The target is ARF-like 2-binding protein from Campylobacterales.

Target sequence: MSEQLITEEFLDTYEGEVLFLSQDLEELVEEIQEGDFTQESLELLNQKILDVSDVFLSSRYTQHVSPIFKEFADMLALMKCEDFKKLDDALEYLCEIVSDINTYINQYFVERSFTDVYLFQDSLKNSIDFLQRSYTCELDGKSEDDGSMVLFLND

Starting minibinder: GIEEVKELIKELKDIIDDDELFKKHSKIAYRKARTIAKKLYYLIKKLGSEEAKKLARKFVKYLERKIKKSKSPKQKKFYQRRKDALEIVLN

Co-folded model of the target and the binder:
């Protein structure tokens, strides 16, 4: 079976799941922007990003982008919602990355605006790295006398 | 079956038309309605019958009316999201 046919079947299969993941991500970002950001919200966001990772893992033609989402989810799992309440810049970047992921999965699975699954890989990786550094730098500025910074610098 | 589609549509309408619960932007009501909408989408996709699609088209028109009449941007977004999902299975 050709790569194009297998990819079309994959997109058709997951289109609905991706649409609902996208809507869930959108609603989570809206809740955060309305000031309703809780540790439960962060944990749910983490789970939804893992779900995105699992979708891409489901096809041999897309599986190699899955680690970026897994990496992001693992990073979110180490973060605390409480820290974001003091870190306005990092929170804004978090929402922008989730919105960019949302745009990407919609364009690939639903709109099918592009066929190169790797089109945004470097941009997304850079954004995630920047969020990690922003979160770590802002935390260091407020908590300089312990080892909390080590958590993110070792990546 | 078709009867399950009708039941999900009714259940979703009951939440949407509940002014005390839905119009106050209750987080619980929105999440419950989203869950029912997801079940409805997959059931219509699974059945694939013209009868199931006819019910879906009728419900899309109901959502279009709610979008036109709503003054709440949050409610309009909710209705639009539910409409968009159903239009995928109707293509």

All structures and outcomes here are predictions from computer modelling, not measurements.

## Design 1: R34->K

Binder R34, in helix 3, lies against target D24 and forms a salt bridge with it. How does lysine compare?

Prediction: The design ranks better and becomes the current lead. K34 pairs with both target D24 and E27, while binder Y42 and A85 pick up contacts with target G16 and L19. In this setting, sharing one charge between two acids may help.

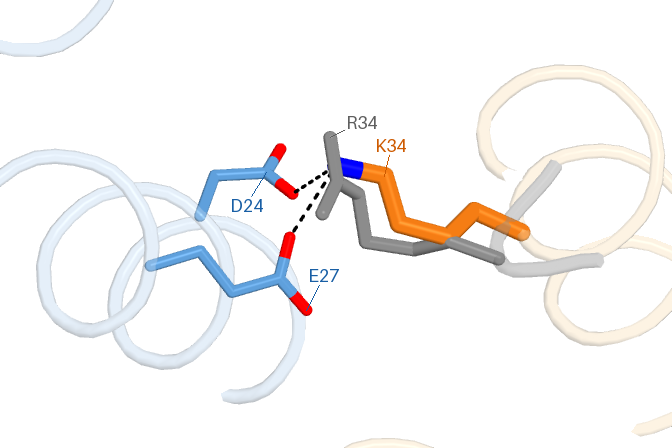
R34->K near target D24 and E27, with the old side chain gray, the new one orange and target residues blue. The close-ups each come from a single predicted structure, whose polar contacts are dashed; some don't hold up in repeat predictions, and the text doesn't count them.

## Design 2: K74->Q + F78->I

Neither of these binder residues in helix 5 touches the target consistently. What happens when both change?

Prediction: The pair ranks far worse, and the binder has no reliable placement. Losing a positive charge near an acidic surface could matter, as could losing an aromatic ring that supports the fold, but neither edit is isolated.

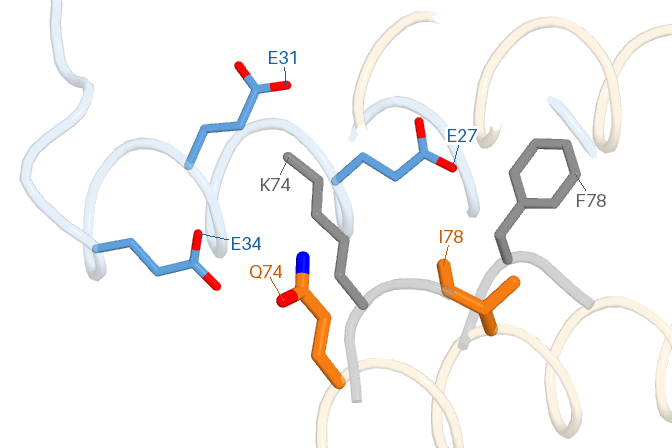
K74->Q + F78->I beside target E27, E31 and E34.

## Design 3: R81->K

Binder R81, in helix 5, forms salt bridges with target E26, E27 and E30, rests against Q23 and E27, and shares a backbone hydrogen bond with Q23. Is lysine interchangeable with it?

Prediction: Lysine ranks worse, leaving the docking uncertain. Arginine's broad guanidinium group probably spans the three acids in a way a single amine cannot.

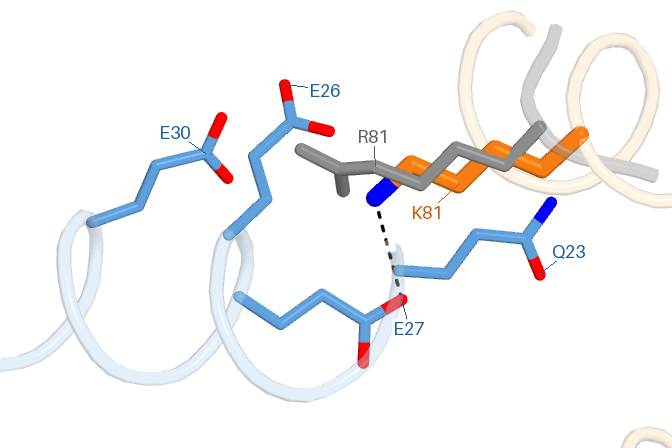
R81->K with target Q23, E26, E27 and E30.

## Design 4: N91->R

N91, in the loop that ends the binder, has no lasting target contact. What does arginine do here?

Prediction: This design ranks far better and takes over as the current lead. R91 makes a salt bridge with target E15 and a hydrogen bond to the V110 backbone, and binder I88 now touches V110 too. Anchoring the chain's end apparently outweighs the like charge of nearby target R112.

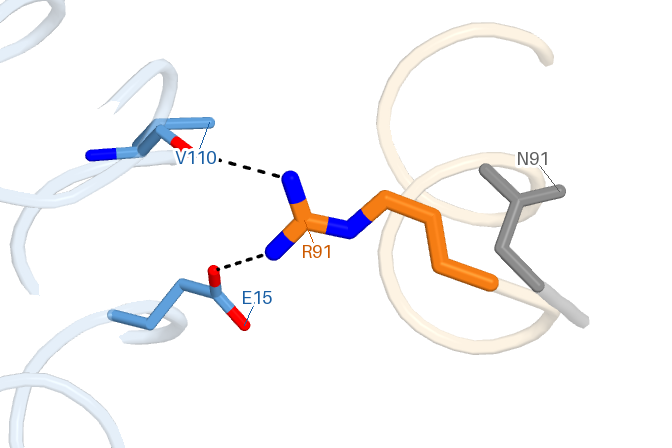
N91->R with target E15 and V110.

## Design 5: R91->K

Binder R91 links target E15 and the V110 backbone. How does another positive side chain fare?

Prediction: It ranks worse. K91 keeps the E15 salt bridge but loses the backbone bond, and binder Y42, A85 and I88 each lose a packing contact. Arginine's extra hydrogen-bond donors seem to matter beyond its charge.

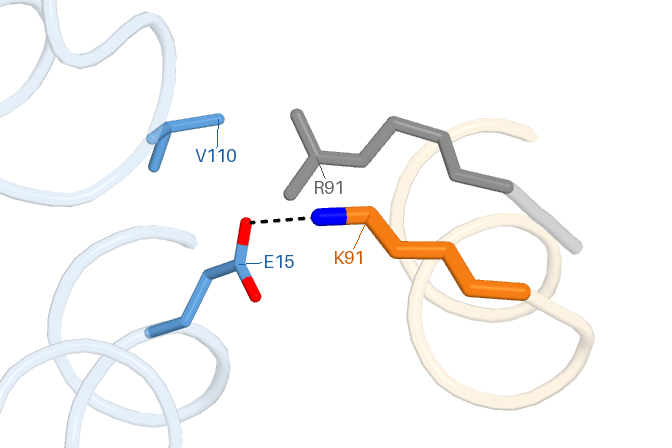
R91->K with target E15 and V110.

## Design 6: R82->N

Binder R82, in helix 5, hydrogen-bonds to target Q23. What follows from a shorter polar residue?

Prediction: The result ranks worse than the current lead. N82 only grazes Q23, and binder Y42 and A85 come off target F20. Asparagine is probably too short to keep the bond.

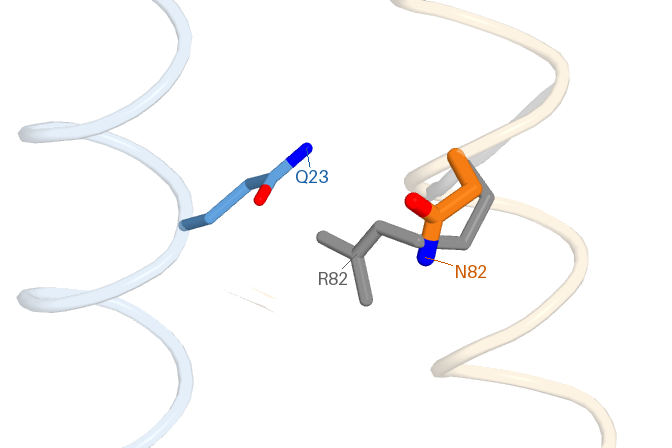
R82->N with target Q23.

## Design 7: K45->H

Binder K45, in helix 3, donates a hydrogen bond to the backbone of target D12. How does histidine compare?

Prediction: Histidine ranks far worse. It finds no stable partner, and binder R91 also loses its bond to target V110. Lysine's reach and charge likely help secure this edge of the interface.

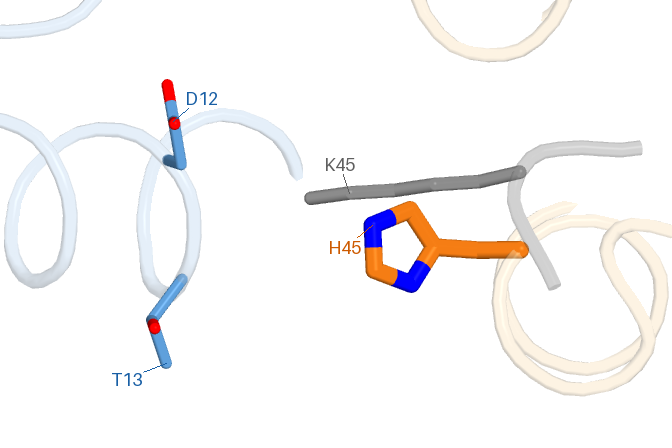
K45->H near target D12 and T13.

## Design 8: K27->W

Binder K27, in helix 3, forms a salt bridge with D36 in a target loop. What is the effect of a large aromatic residue?

Prediction: The ranking is about the same, and K27 stays. W27 makes no persistent contact, which suggests that this outlying salt bridge contributes little.

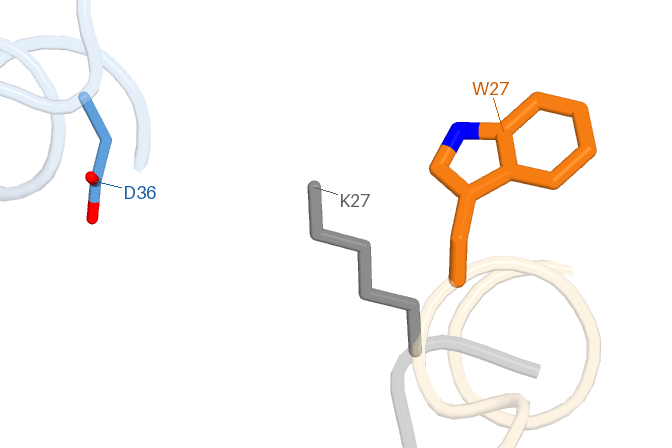
K27->W near target D36.

## Design 9: K38->E + I88->L

Binder K38, in helix 3, rests on target F20, while I88, in helix 5, touches target E15, L19 and V110. How does a charge reversal fare alongside a change in branching?

Prediction: Together they rank better, and both enter the current lead. E38 still touches F20, though near the like-charged target D24. L88 retains E15 and L19 but leaves V110. With several other contacts also lost, the gain has no evident explanation, and neither edit can take the credit alone.

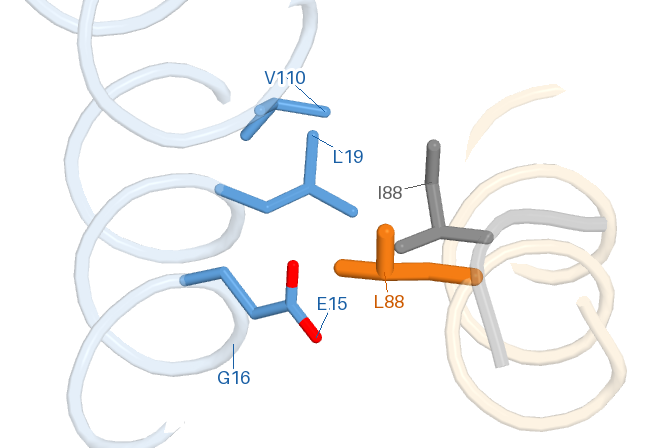
I88->L with target E15, G16, L19 and V110.

## Design 10: E38->Q

Binder E38 lies on target F20, close to the acidic D24. Does removing its charge make a difference?

Prediction: The two rank about level, so E38 remains. Q38 keeps the F20 contact without the like-charge pairing, suggesting that a negative charge here neither helps nor hurts much.

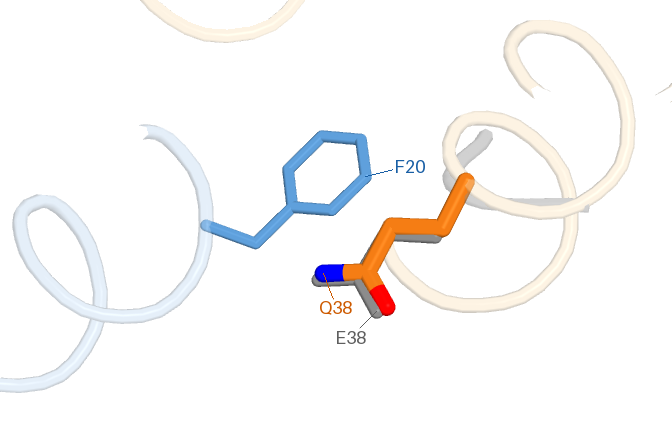
E38->Q with target F20.

## Design 11: Y42->A + R81->Y

Binder Y42, in helix 3, sits against target F20, and R81 engages target Q23, E26, E27 and E30. What comes of changing both?

Prediction: The combination ranks far worse. A42 falls out of contact. Y81 keeps Q23 and hydrogen-bonds to E26, but all three of its predecessor's salt bridges disappear. That fits the preference for arginine in design 3, although the missing Y42 ring may also contribute.

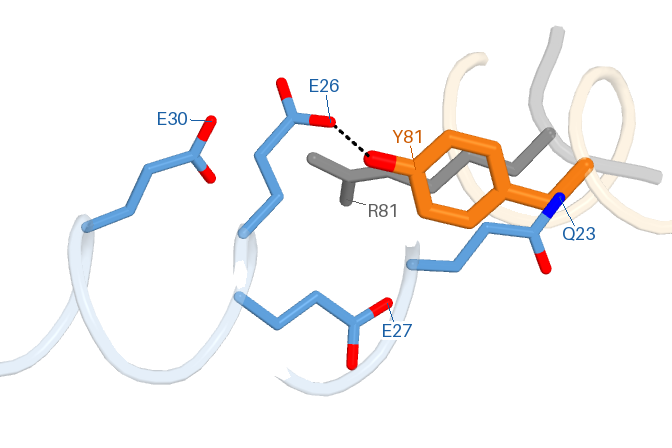
R81->Y with target Q23, E26, E27 and E30.

## Design 12: K34->R

Binder K34 forms salt bridges with target D24 and E27. How does the original arginine fare in the current lead?

Prediction: Arginine ranks better and is carried forward. It gives up E27 and approaches the positive target K48, but keeps the D24 bridge and packs against both D24 and F20. Binder Y42 trades its F20 contact for a bond to the target E17 backbone. Since design 1 favored lysine, the preference probably depends on intervening edits, perhaps the neighboring binder E38.

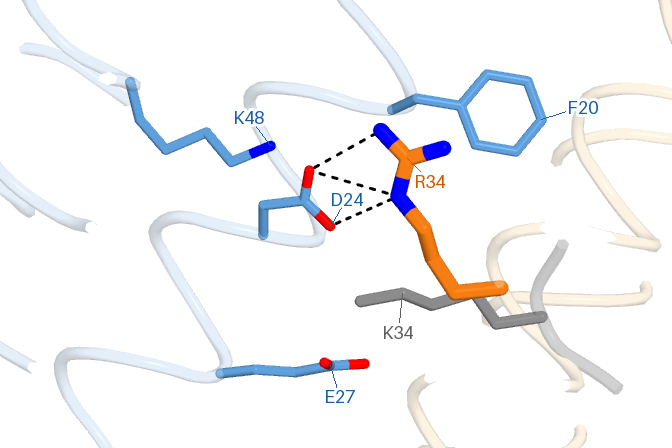
K34->R with target F20, D24, E27 and K48.

## Design 13: L88->I + R91->Q

Binder L88 touches target E15 and L19, and R91 holds target E15 and the V110 backbone. What happens with isoleucine and a neutral amide?

Prediction: This version ranks far worse, with no dependable docked arrangement. Earlier leads accommodated I88, so losing R91 is the likelier cause, though the pair does not prove it.

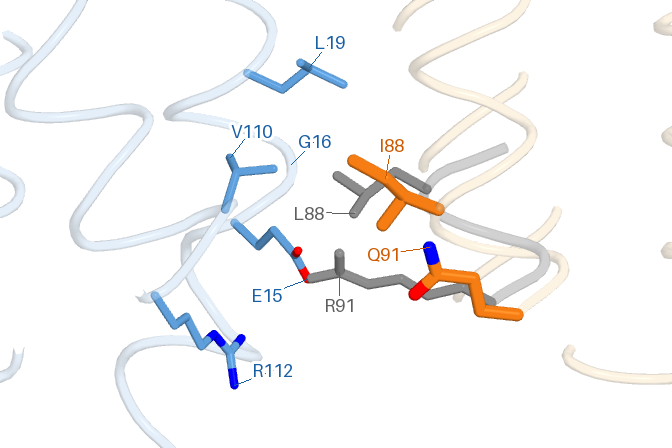
L88->I + R91->Q with target E15, G16, L19, V110 and R112.

## Design 14: A85->P

Binder A85, in helix 5, nestles against target F20. What does proline do?

Prediction: The ranking hardly moves, and A85 is retained. P85 touches both target L19 and F20, an added contact that may be offset by proline's strain on the helix.

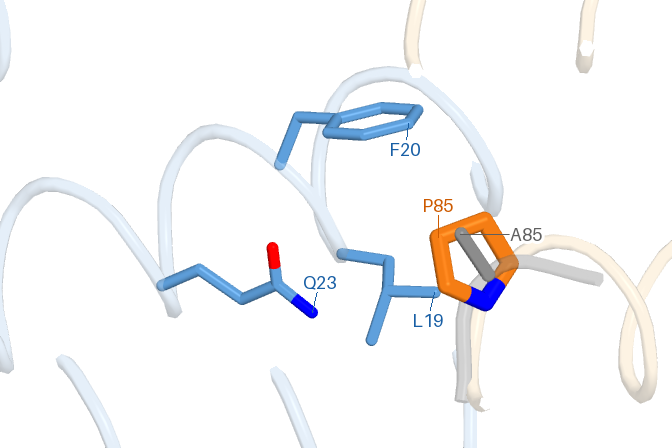
A85->P with target L19, F20 and Q23.

## Design 15: R31->K

Binder R31, in helix 3, only brushes target E40. Does lysine change the picture?

Prediction: It ranks much the same, and R31 stays. K31 has no regular partner, but there was probably little to lose.

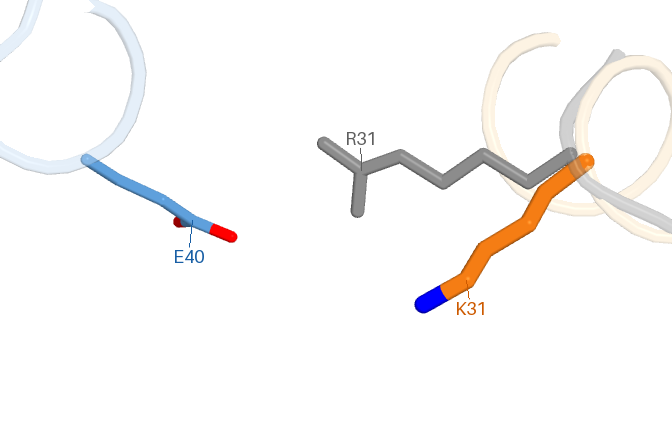
R31->K near target E40.

## What the target wants

Design 12 is the best overall, ranking far better than the start with a confidently predicted interface. Its net edits are K38->E + I88->L + N91->R.

Final sequence: GIEEVKELIKELKDIIDDDELFKKHSKIAYRKARTIAEKLYYLIKKLGSEEAKKLARKFVKYLERKIKKSKSPKQKKFYQRRKDALELVLR

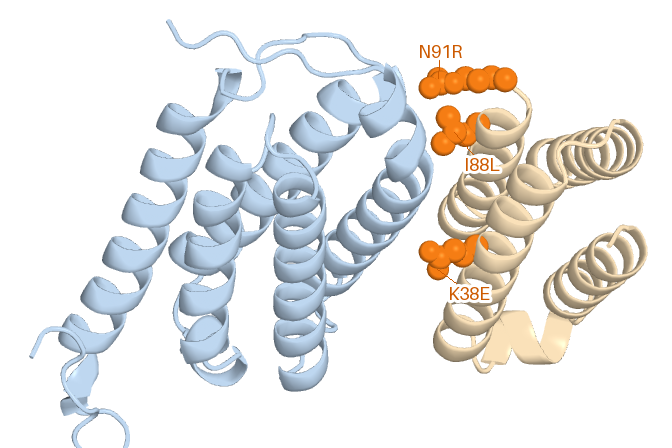
The final complex, with the target pale blue, the binder pale orange and side chains that differ from the start shown as orange spheres.

The predictions favor long, positive side chains around a small hydrophobic patch on an acidic target. On the binder, that means R81 for target E26, E27 and E30, R91 for target E15 and the V110 backbone, R82 for target Q23, and K45 for the target D12 backbone. Binder position 34 favors a positive partner for target D24, with arginine preferred in the final setting.

Binder Y41, A85 and L88 supply aromatic and aliphatic packing over target G16, L19 and F20, helped by the side chain at 38, which can be acidic or neutral. Binder positions 27 and 31 tolerate the edits tried.

The predictions argue against lysine at binder positions 81 and 91, and against shorter residues at 45 and 82. Binder Y42, K74 and F78 are also safest left alone, although they were changed only in paired edits.